The surface covered by this nanobody lay on the hydrogenase maturation peptidase HycI from Candidatus Omnitrophota. It spanned two glutamate-bearing helices, the loop running out of the first, and the C-terminal tail following the second. Every structure and outcome here was predicted by computer, and none was measured.

Target sequence: MTIPMFKDILKGKVVIVGIGNKMRGDDGFGPALVGEIEGSVKAVCIDAGNSPENYTGKIANENPDTVLLVDAVHLDLKPGEYEILKSSEIEKSGFTTHDISPRMFIEYLKNRTGADIYMLGIQPENISLGARMSPSVKKTLSEISELIAEACSA

Starting nanobody: DVQLVESGGGLVQAGGSLRLSCAASGFTVDSYGMWWGRQAPGKGREWVSGIFKRSGWTAYASSVKGRFTISRDNAKNTLYLQMNNLKPEDTALYYCARHNGKGGGADTYWGQGTQVTVSS

Co-folded model of the target and the binder:
Amino acid sequence: MTIPMFKDILKGKVVIVGIGNKMRGDDGFGPALVGEIEGSVKAVCIDAGNSPENYTGKIANENPDTVLLVDAVHLDLKPGEYEILKSSEIEKSGFTTHDISPRMFIEYLKNRTGADIYMLGIQPENISLGARMSPSVKKTLSEISELIAEACSA
Amino acid sequence: DVQLVESGGGLVQAGGSLRLSCAASGFTVDSYGMWWGRQAPGKGREWVSGIFKRSGWTAYASSVKGRFTISRDNAKNTLYLQMNNLKPEDTALYYCARHNGKGGGADTYWGQGTQVTVSS
């Protein structure tokens, strides 16, 4: 299964939510991405840090057509590789992240909005406290920033 | 007041080159993410190339990567687009833009545009 083009999934009013801890190397990918693209794309960008559940109201109030959740997750991939999953694929698989089950968060957003919800998960290399983002993950950050700018511009 | 004035467009044969300029006033070009867009006849606006505010990384639409180069000159407060190996499908009104940077999807400031016409 090929990874869908961002143009194909980021339609209408887009909200992009970065999840993770900037102080823990590659776990800061989500917040770093939204920080990079904010003010350069036509999407609403939210740095949710480690507490995305605290932003459900803010997300719903935007009345989005698409929500993209961005997080570093262990996917048995090479560092810097990523997958994009639609919310139905996450629910069907029973997939659970290290921090919290995203199932309840995603169900709330689906019930409050009519939005399509996707998760962009990137394979981290190093999530130690105080670590810098690894080169492979940083390369992916640049590439995804470009793809989102193309998909969510003008 | 924020103002963006594009120049450098014109008629060029396929394979040729042009350099577009976007003179900015009311802000400094290195303080915001800036980008070039284009609009071909009968089509919607298309993002072409940008410079991200935080990193200064340059980025390109797939259709122009390897042929176009975005740059800026902070001393002249000017954004540039060097366009090489031009193709008829590059024919469009080209304009530079700046997002306000507040709350995402916020206001976009546009120039008037400069016409690029590529003949076969």
């Amino acid at each position: 299964m090929t990874i869908p083009m961002f143009k194909d999934i980021l339609k209408g009013k887009v909200v992009i939510v970065g999840i993770g801890n900037k102080m823990r190397g590659d776990d800061g990918f989500g917040p770093a991405l939204v920080g990079e693209i904010e003010g350069s794309v036509k999407a609403v960008c939210i740095d949710a840090g480690n507490s995305p559940e605290n932003y459900t109201g803010k997300i719903a109030n935007e009345n989005p057509d698409t929500v993209l959740l961005v997080d570093a997750v262990h996917l048995d991939l090479k560092p810097g590789e990523y997958e994009i999953l639609k919310s139905s694929e996450i629910e069907k698989s029973g997939f659970t992240t290290h921090d919290i089950s995203p199932r309840m968060f995603i169900e709330y957003l689906k019930n409050r909005t009519g939005a399509d919800i996707y998760m962009l998960g990137i394979q981290p290399e190093n999530i130690s406290l105080g670590a810098r983002m690894s080169p492979s993950v940083k390369k992916t950050l640049s590439e995804i920033s470009e793809l989102i700018a193309e998909a969510c511009s003008a | 007041d924020v103002q963006l004035v594009e120049s450098g467009g014109g008629l060029v044969q396929a394979g040729g080159s042009l350099r577009l300029s976007c003179a900015a006033s009311g802000f400094t070009v290195d303080s915001y993410g800036m980008w070039w867009g284009r609009q071909a006849p009968g089509k919607g606006r298309e993002w072409v190339s940008g410079i991200f505010k935080r990193s200064g990384w340059t980025a390109y639409a797939s259709s122009v990567k390897g042929r176009f180069t975005i740059s800026r000159d902070n001393a002249k407060n000017t954004l540039y687009l060097q366009m090489n190996n031009l193709k008829p499908e590059d024919t469009a009104l080209y304009y530079c833009a700046r997002h306000n940077g507040k709350g995402g999807g916020a206001d976009t400031y546009w120039g008037q545009g400069t016409q690029v016409t590529v003949s076969s």

Residues were numbered sequentially along each chain, without an antibody scheme. At the start, the binder's CDR2 lay across the helices, with Phe52 reaching both, while His99 in CDR3 rested on the target's Gly39–Val41 loop. From the binder's framework, Trp35 and Trp47 covered the C-terminal region, and Lys65 formed a salt bridge with target Glu146. Each variant was compared with its parent, the best design up to that point.

## Variant 1: T108D

T108D, in CDR3, came out far behind in the prediction. The binder's Thr108 had made no steady contact with the target, and the aspartate variant could not be placed with confidence, so the contacts did not explain the loss.

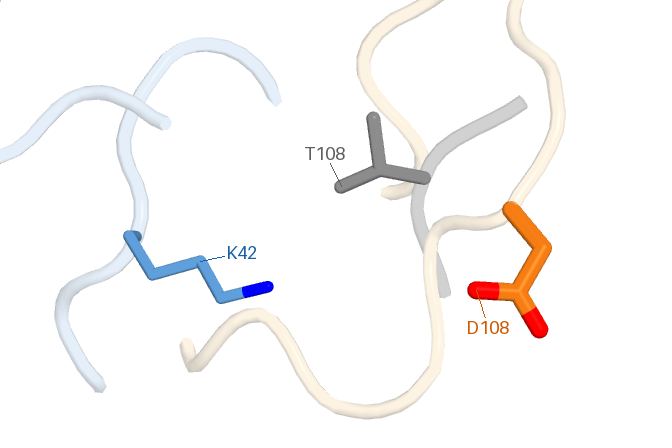
T108D overlaid on the parent's pose near target Lys42, with the old side chain gray, the new one orange and target residues blue. In every panel, a dashed line is a polar contact in that particular model; only those that persist from model to model count as bonds in the text.

## Variant 2: T58N/A59Y

T58N/A59Y was predicted to destabilize the complex severely. In CDR2, Thr58 had only grazed target Glu146, while Ala59 sat against it. No reliable binding arrangement emerged. Tyrosine may have been too large for the space beside the helix, though its effect could not be separated from the asparagine's.

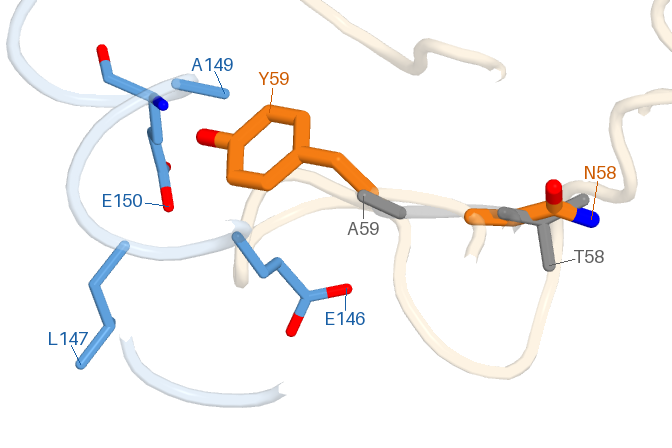
T58N/A59Y overlaid on the parent's pose, beside target Glu146, Leu147, Ala149 and Glu150.

## Variant 3: F52L/H99W

With F52L/H99W, computed binding went down sharply. The binder's Phe52 had spanned target Glu36, Ile37 and Ser40 on one side and Ser145, Glu146 and Ala149 on the other. Leucine might have underfilled that space, or tryptophan might have crowded the loop beneath His99, but the variant's placement was too uncertain to tell.

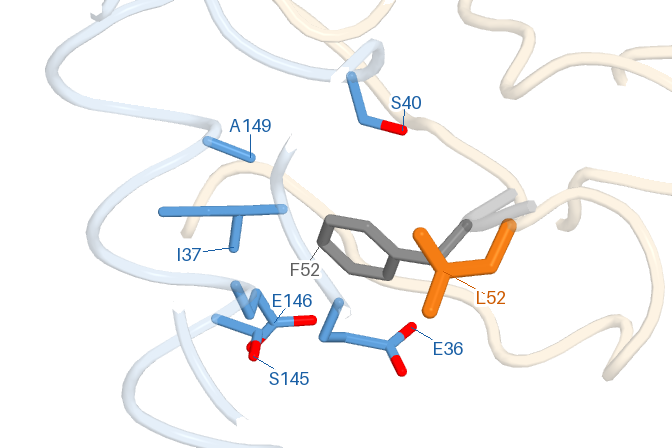
F52L overlaid on the parent's pose, among target Glu36, Ile37, Ser40, Ser145 and Ala149.

## Variant 4: H99Y

H99Y came out ahead in the prediction and became the parent. Where histidine had rested on target Gly39, Ser40 and Val41, tyrosine lay along Ser40, Val41 and Lys42 and hydrogen-bonded to Ser153. The binder's Lys53 also gained a backbone hydrogen bond with target Ser40. The longer, hydroxyl-tipped side chain probably helped by linking the loop to the tail.

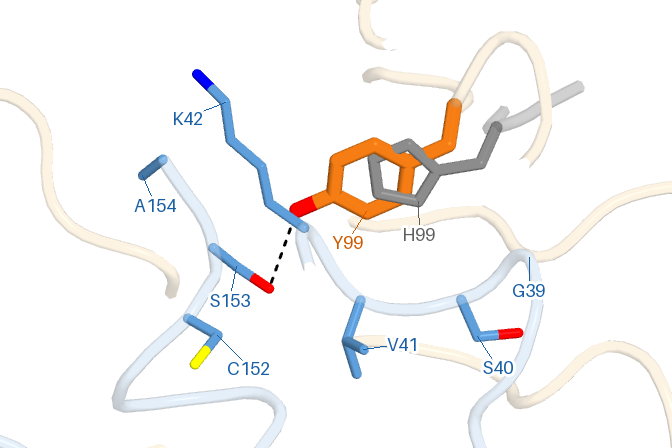
H99Y with target Gly39 through Lys42 and Cys152 through Ala154.

## Variant 5: W57S/T108D

W57S/T108D was expected to help, and both substitutions were carried forward. In CDR2, Trp57 had leaned on target Glu36, Leu141 and Ser142, whereas serine merely brushed Glu36. The binder's Phe52 lost contact with target Glu146, but the new Asp108 formed a salt bridge with target Lys42.

T108D alone had fared much worse. The difference could have come from Ser57, from Tyr99 now being present, or from both.

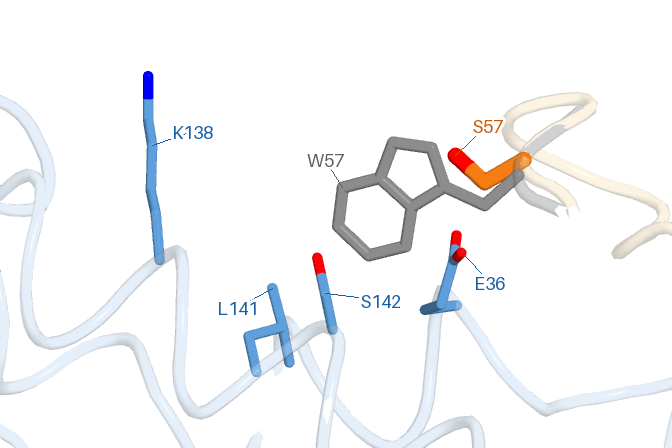
W57S beside target Glu36, Lys138, Leu141 and Ser142.

## Variant 6: K53G

Computed binding fell steeply with K53G. The backbone hydrogen bond between this CDR2 position and target Ser40 survived, so the contacts offered no explanation. Perhaps the lysine side chain had steadied CDR2 or complemented the acidic surface nearby.

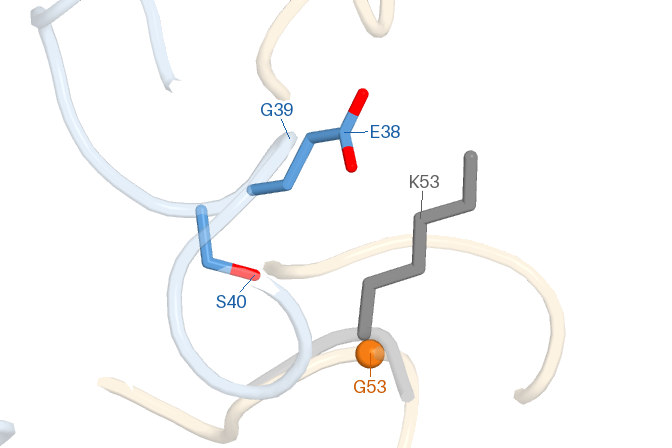
K53G next to target Glu38, Gly39 and Ser40.

## Variant 7: G101Y

G101Y was expected to hurt badly. Gly101 in CDR3 had skimmed target Glu38, and with tyrosine there the nanobody found no dependable position. The ring may have lacked room, or CDR3 may have needed a backbone shape that glycine adopts easily.

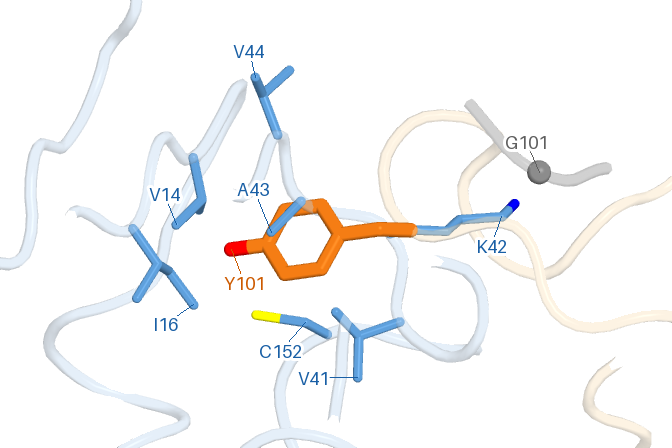
G101Y overlaid on the parent's pose, near target Val14, Ile16 and Val41 through Val44.

## Variant 8: G33Q/D108Q

The prediction put G33Q/D108Q far behind the parent. Gly33 in CDR1 had lightly touched target Gly39 and Ser40, and the binder's Asp108 had paired with target Lys42. No trustworthy complex resulted, leaving crowding at the loop and loss of the charge as possible causes.

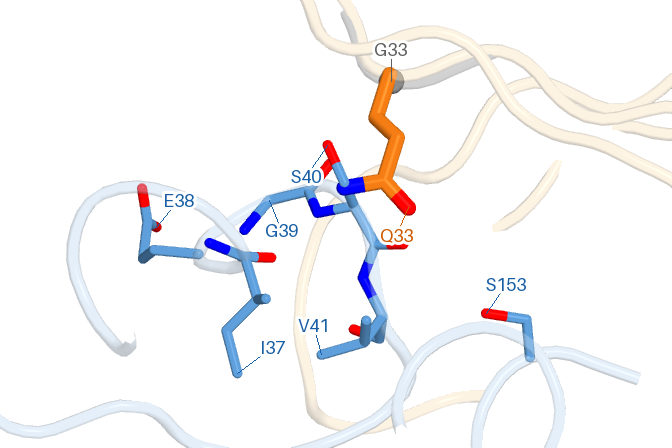
G33Q overlaid on the parent's pose, with target Ile37 through Val41 and Ser153.

## Variant 9: G103L/A106Q

G103L/A106Q was predicted to destabilize the complex greatly. These small CDR3 residues had made only glancing contact, Gly103 with target Ala43 and Val44, and Ala106 with target Lys42. The variant had no well-defined placement, possibly because larger side chains kept CDR3 from lying close.

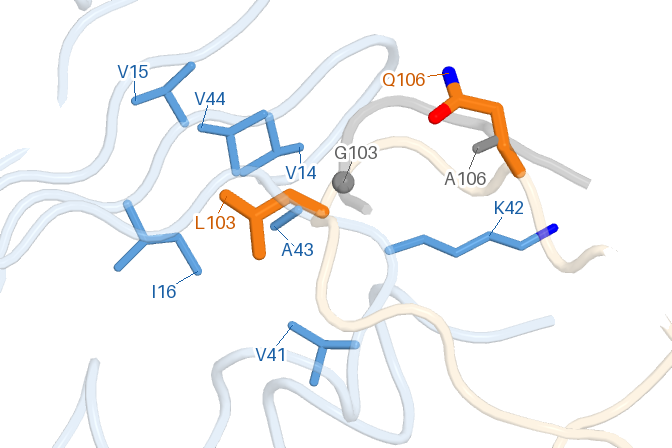
G103L/A106Q overlaid on the parent's pose, near target Val14 through Ile16 and Val41 through Val44.

## Variant 10: F52L/G103A

F52L/G103A sent computed binding far down. The binder lost the ring between the target's helices and gained a methyl group near target Ala43 and Val44, and its position became uncertain. Every variant altering Phe52 or Gly103 had now fallen behind, but neither position had been changed alone.

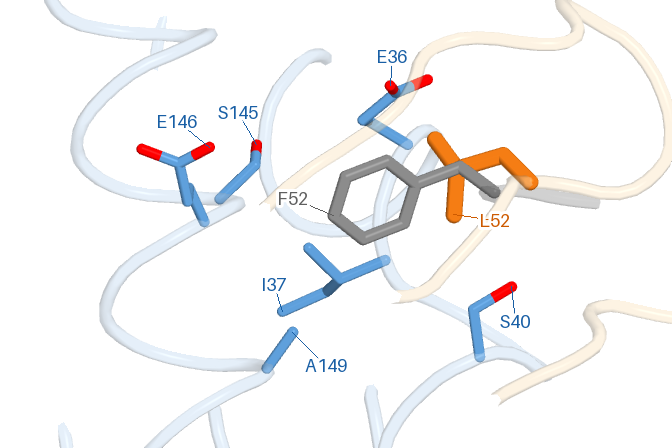
F52L overlaid on the parent's pose, facing target Glu36, Ile37, Ser40, Ser145 and Ala149.

## Variant 11: Y99P

Y99P trailed by a wide margin in the prediction. In this parent, Tyr99 covered target Gly39, Ser40 and Val41, while proline scarcely reached Gly39. A new hydrogen bond between the backbones of binder Gly33 and target Gly39 apparently could not make up for the missing ring.

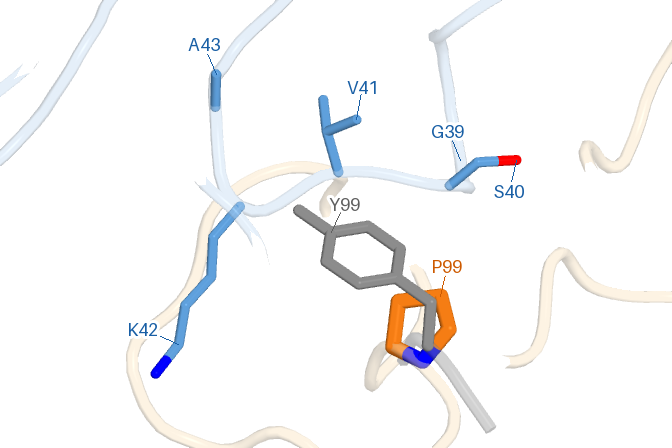
Y99P beside target Gly39 through Ala43.

## Variant 12: D108Y

D108Y was expected to hurt a great deal. The binder traded its salt bridge with target Lys42 for a hydrogen bond to the backbone of target Val41. The lost charge may have mattered in this parent, but tyrosine's bulk was also a plausible cause.

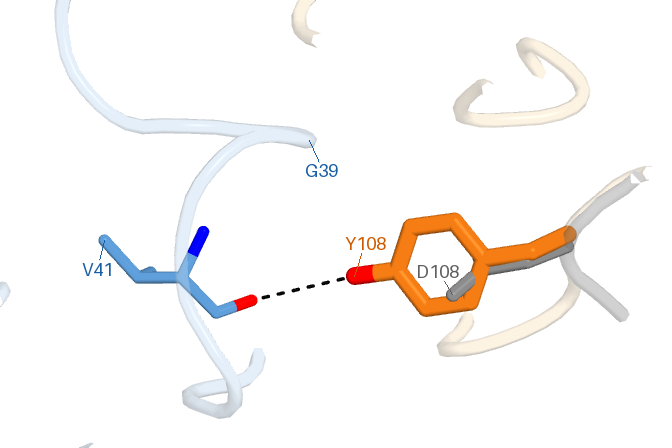
D108Y near target Gly39 and Val41, with the parent overlaid on the variant's pose.

## Variant 13: I51N/G103W

With I51N/G103W, computed binding dropped heavily. The binder's Ile51 had just grazed target Ser40, as Gly103 had target Ala43 and Val44, and no convincing arrangement was found afterward. Since this isoleucine usually faces a nanobody's core, asparagine might have unsettled CDR2, while tryptophan might have crowded CDR3.

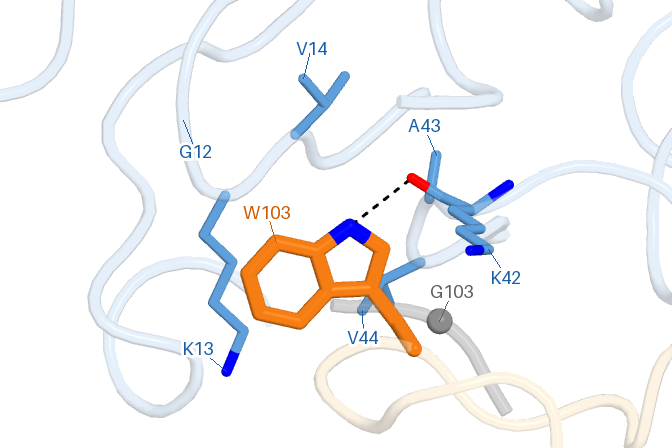
G103W with target Gly12 through Val14 and Lys42 through Val44.

## Variant 14: S57R/A59R

S57R/A59R was predicted to be strongly destabilizing. The binder's Ser57 had brushed target Glu36, and Ala59 had nestled against target Glu146. Although arginine can pair with glutamate, the variant could not be placed reliably. As with the earlier tyrosine, bulk at position 59 was a possible but unisolated cause.

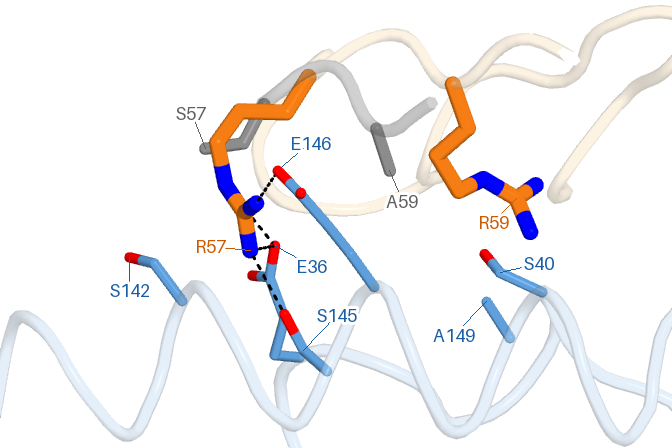
S57R/A59R near target Glu36, Ser142, Ser145 and Glu146.

## Variant 15: Y99A

Y99A came out a long way behind in the prediction. Alanine retained contact only with target Ser40, and the salt bridge between binder Asp108 and target Lys42 disappeared. Together with the proline result, this suggested that position 99 needed a side chain broad enough to cover the loop.

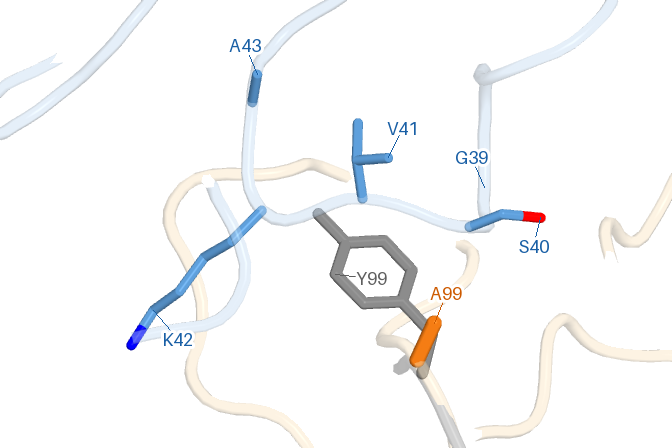
Y99A alongside target Gly39 through Ala43.

## Variant 16: K53A/S55T

K53A/S55T lowered computed binding greatly. Binder Ala53 kept the backbone hydrogen bond with target Ser40, and Thr55 kept the hydrogen bond to target Glu36 while also pressing against it. These contacts did not account for the drop, although this variant shared the loss of lysine with K53G.

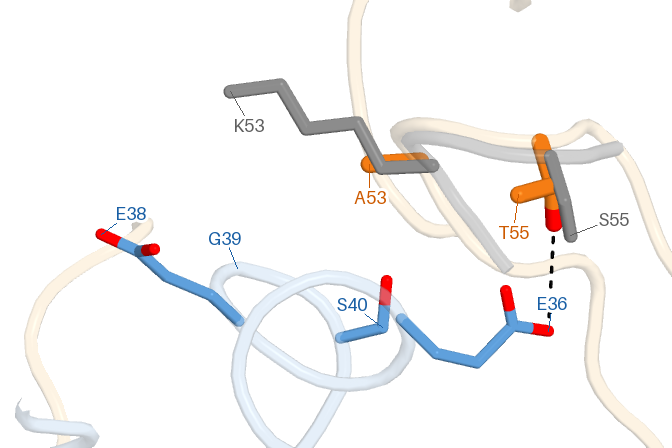
K53A/S55T with target Glu36, Glu38, Gly39 and Ser40.

## Variant 17: G104S/D108A

G104S/D108A was predicted to stabilize the complex, and both substitutions were kept. In CDR3, Gly104 had skimmed target Lys13, Lys42, Ala43 and Val44, and serine brushed only the last two. Ala108 gave up the salt bridge and lightly touched the target's terminal Ala154. Meanwhile, binder Tyr99 gained a hydrogen bond to that residue's backbone, and binder Trp110 settled against it. A small, neutral residue at 108 may have let the tail approach, though serine's share remained unknown.

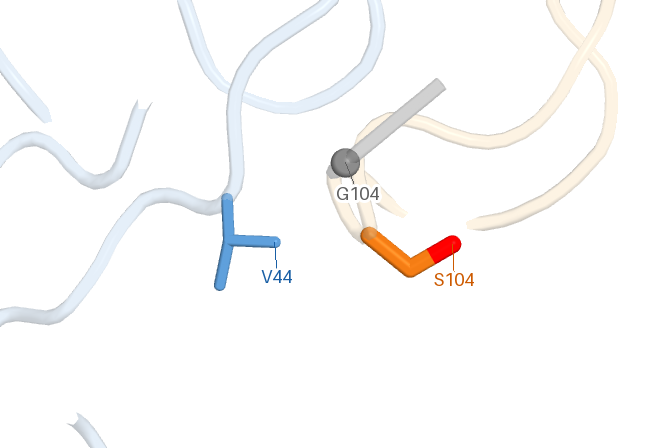
G104S near target Val44, with the parent overlaid on the variant's pose.

## What the predictions favored

The best design overall was variant 17, which carried W57S/H99Y/G104S/T108A relative to the start. It came out far ahead of the starting nanobody in the prediction, with a confidently modelled interface.

Final nanobody: DVQLVESGGGLVQAGGSLRLSCAASGFTVDSYGMWWGRQAPGKGREWVSGIFKRSGSTAYASSVKGRFTISRDNAKNTLYLQMNNLKPEDTALYYCARYNGKGSGADAYWGQGTQVTVSS

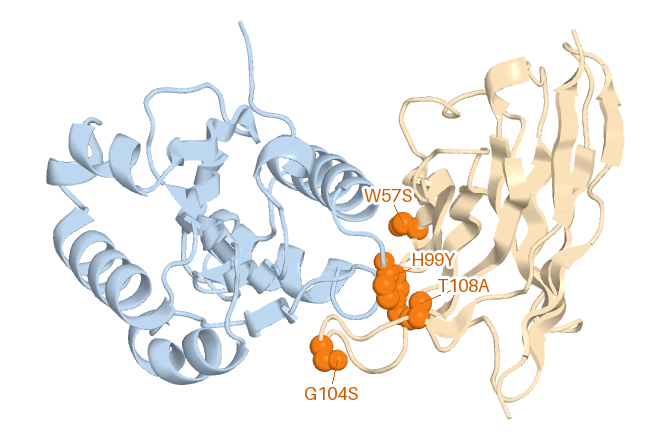
The whole final complex, with the target pale blue, the binder pale orange and side chains that differ from the start as orange spheres.

The predictions favored a binder that held the helices, loop and tail together. The clearest preference was for tyrosine at binder position 99, covering target Gly39 through Lys42 and hydrogen-bonding to the tail. The binder's aromatic Phe52 spanned the helices, while Trp35, Trp47 and Trp110 gathered around the C-terminal region. Polar partners met the target's glutamates, with binder Ser55 at Glu36, and binder Lys65 and Tyr60 at Glu146. Lysine was also favored at binder position 53, for reasons the contacts left open.

Binder position 108 depended on its surroundings, and the best design did without its salt bridge. The predictions argued against shrinking Tyr99 or putting tyrosine at 101 or 108. Less firmly, because those substitutions came in pairs, they favored keeping Ile51 and Phe52 and avoiding larger side chains at 33, 59, 103 and 106, where small residues already lay close to the target.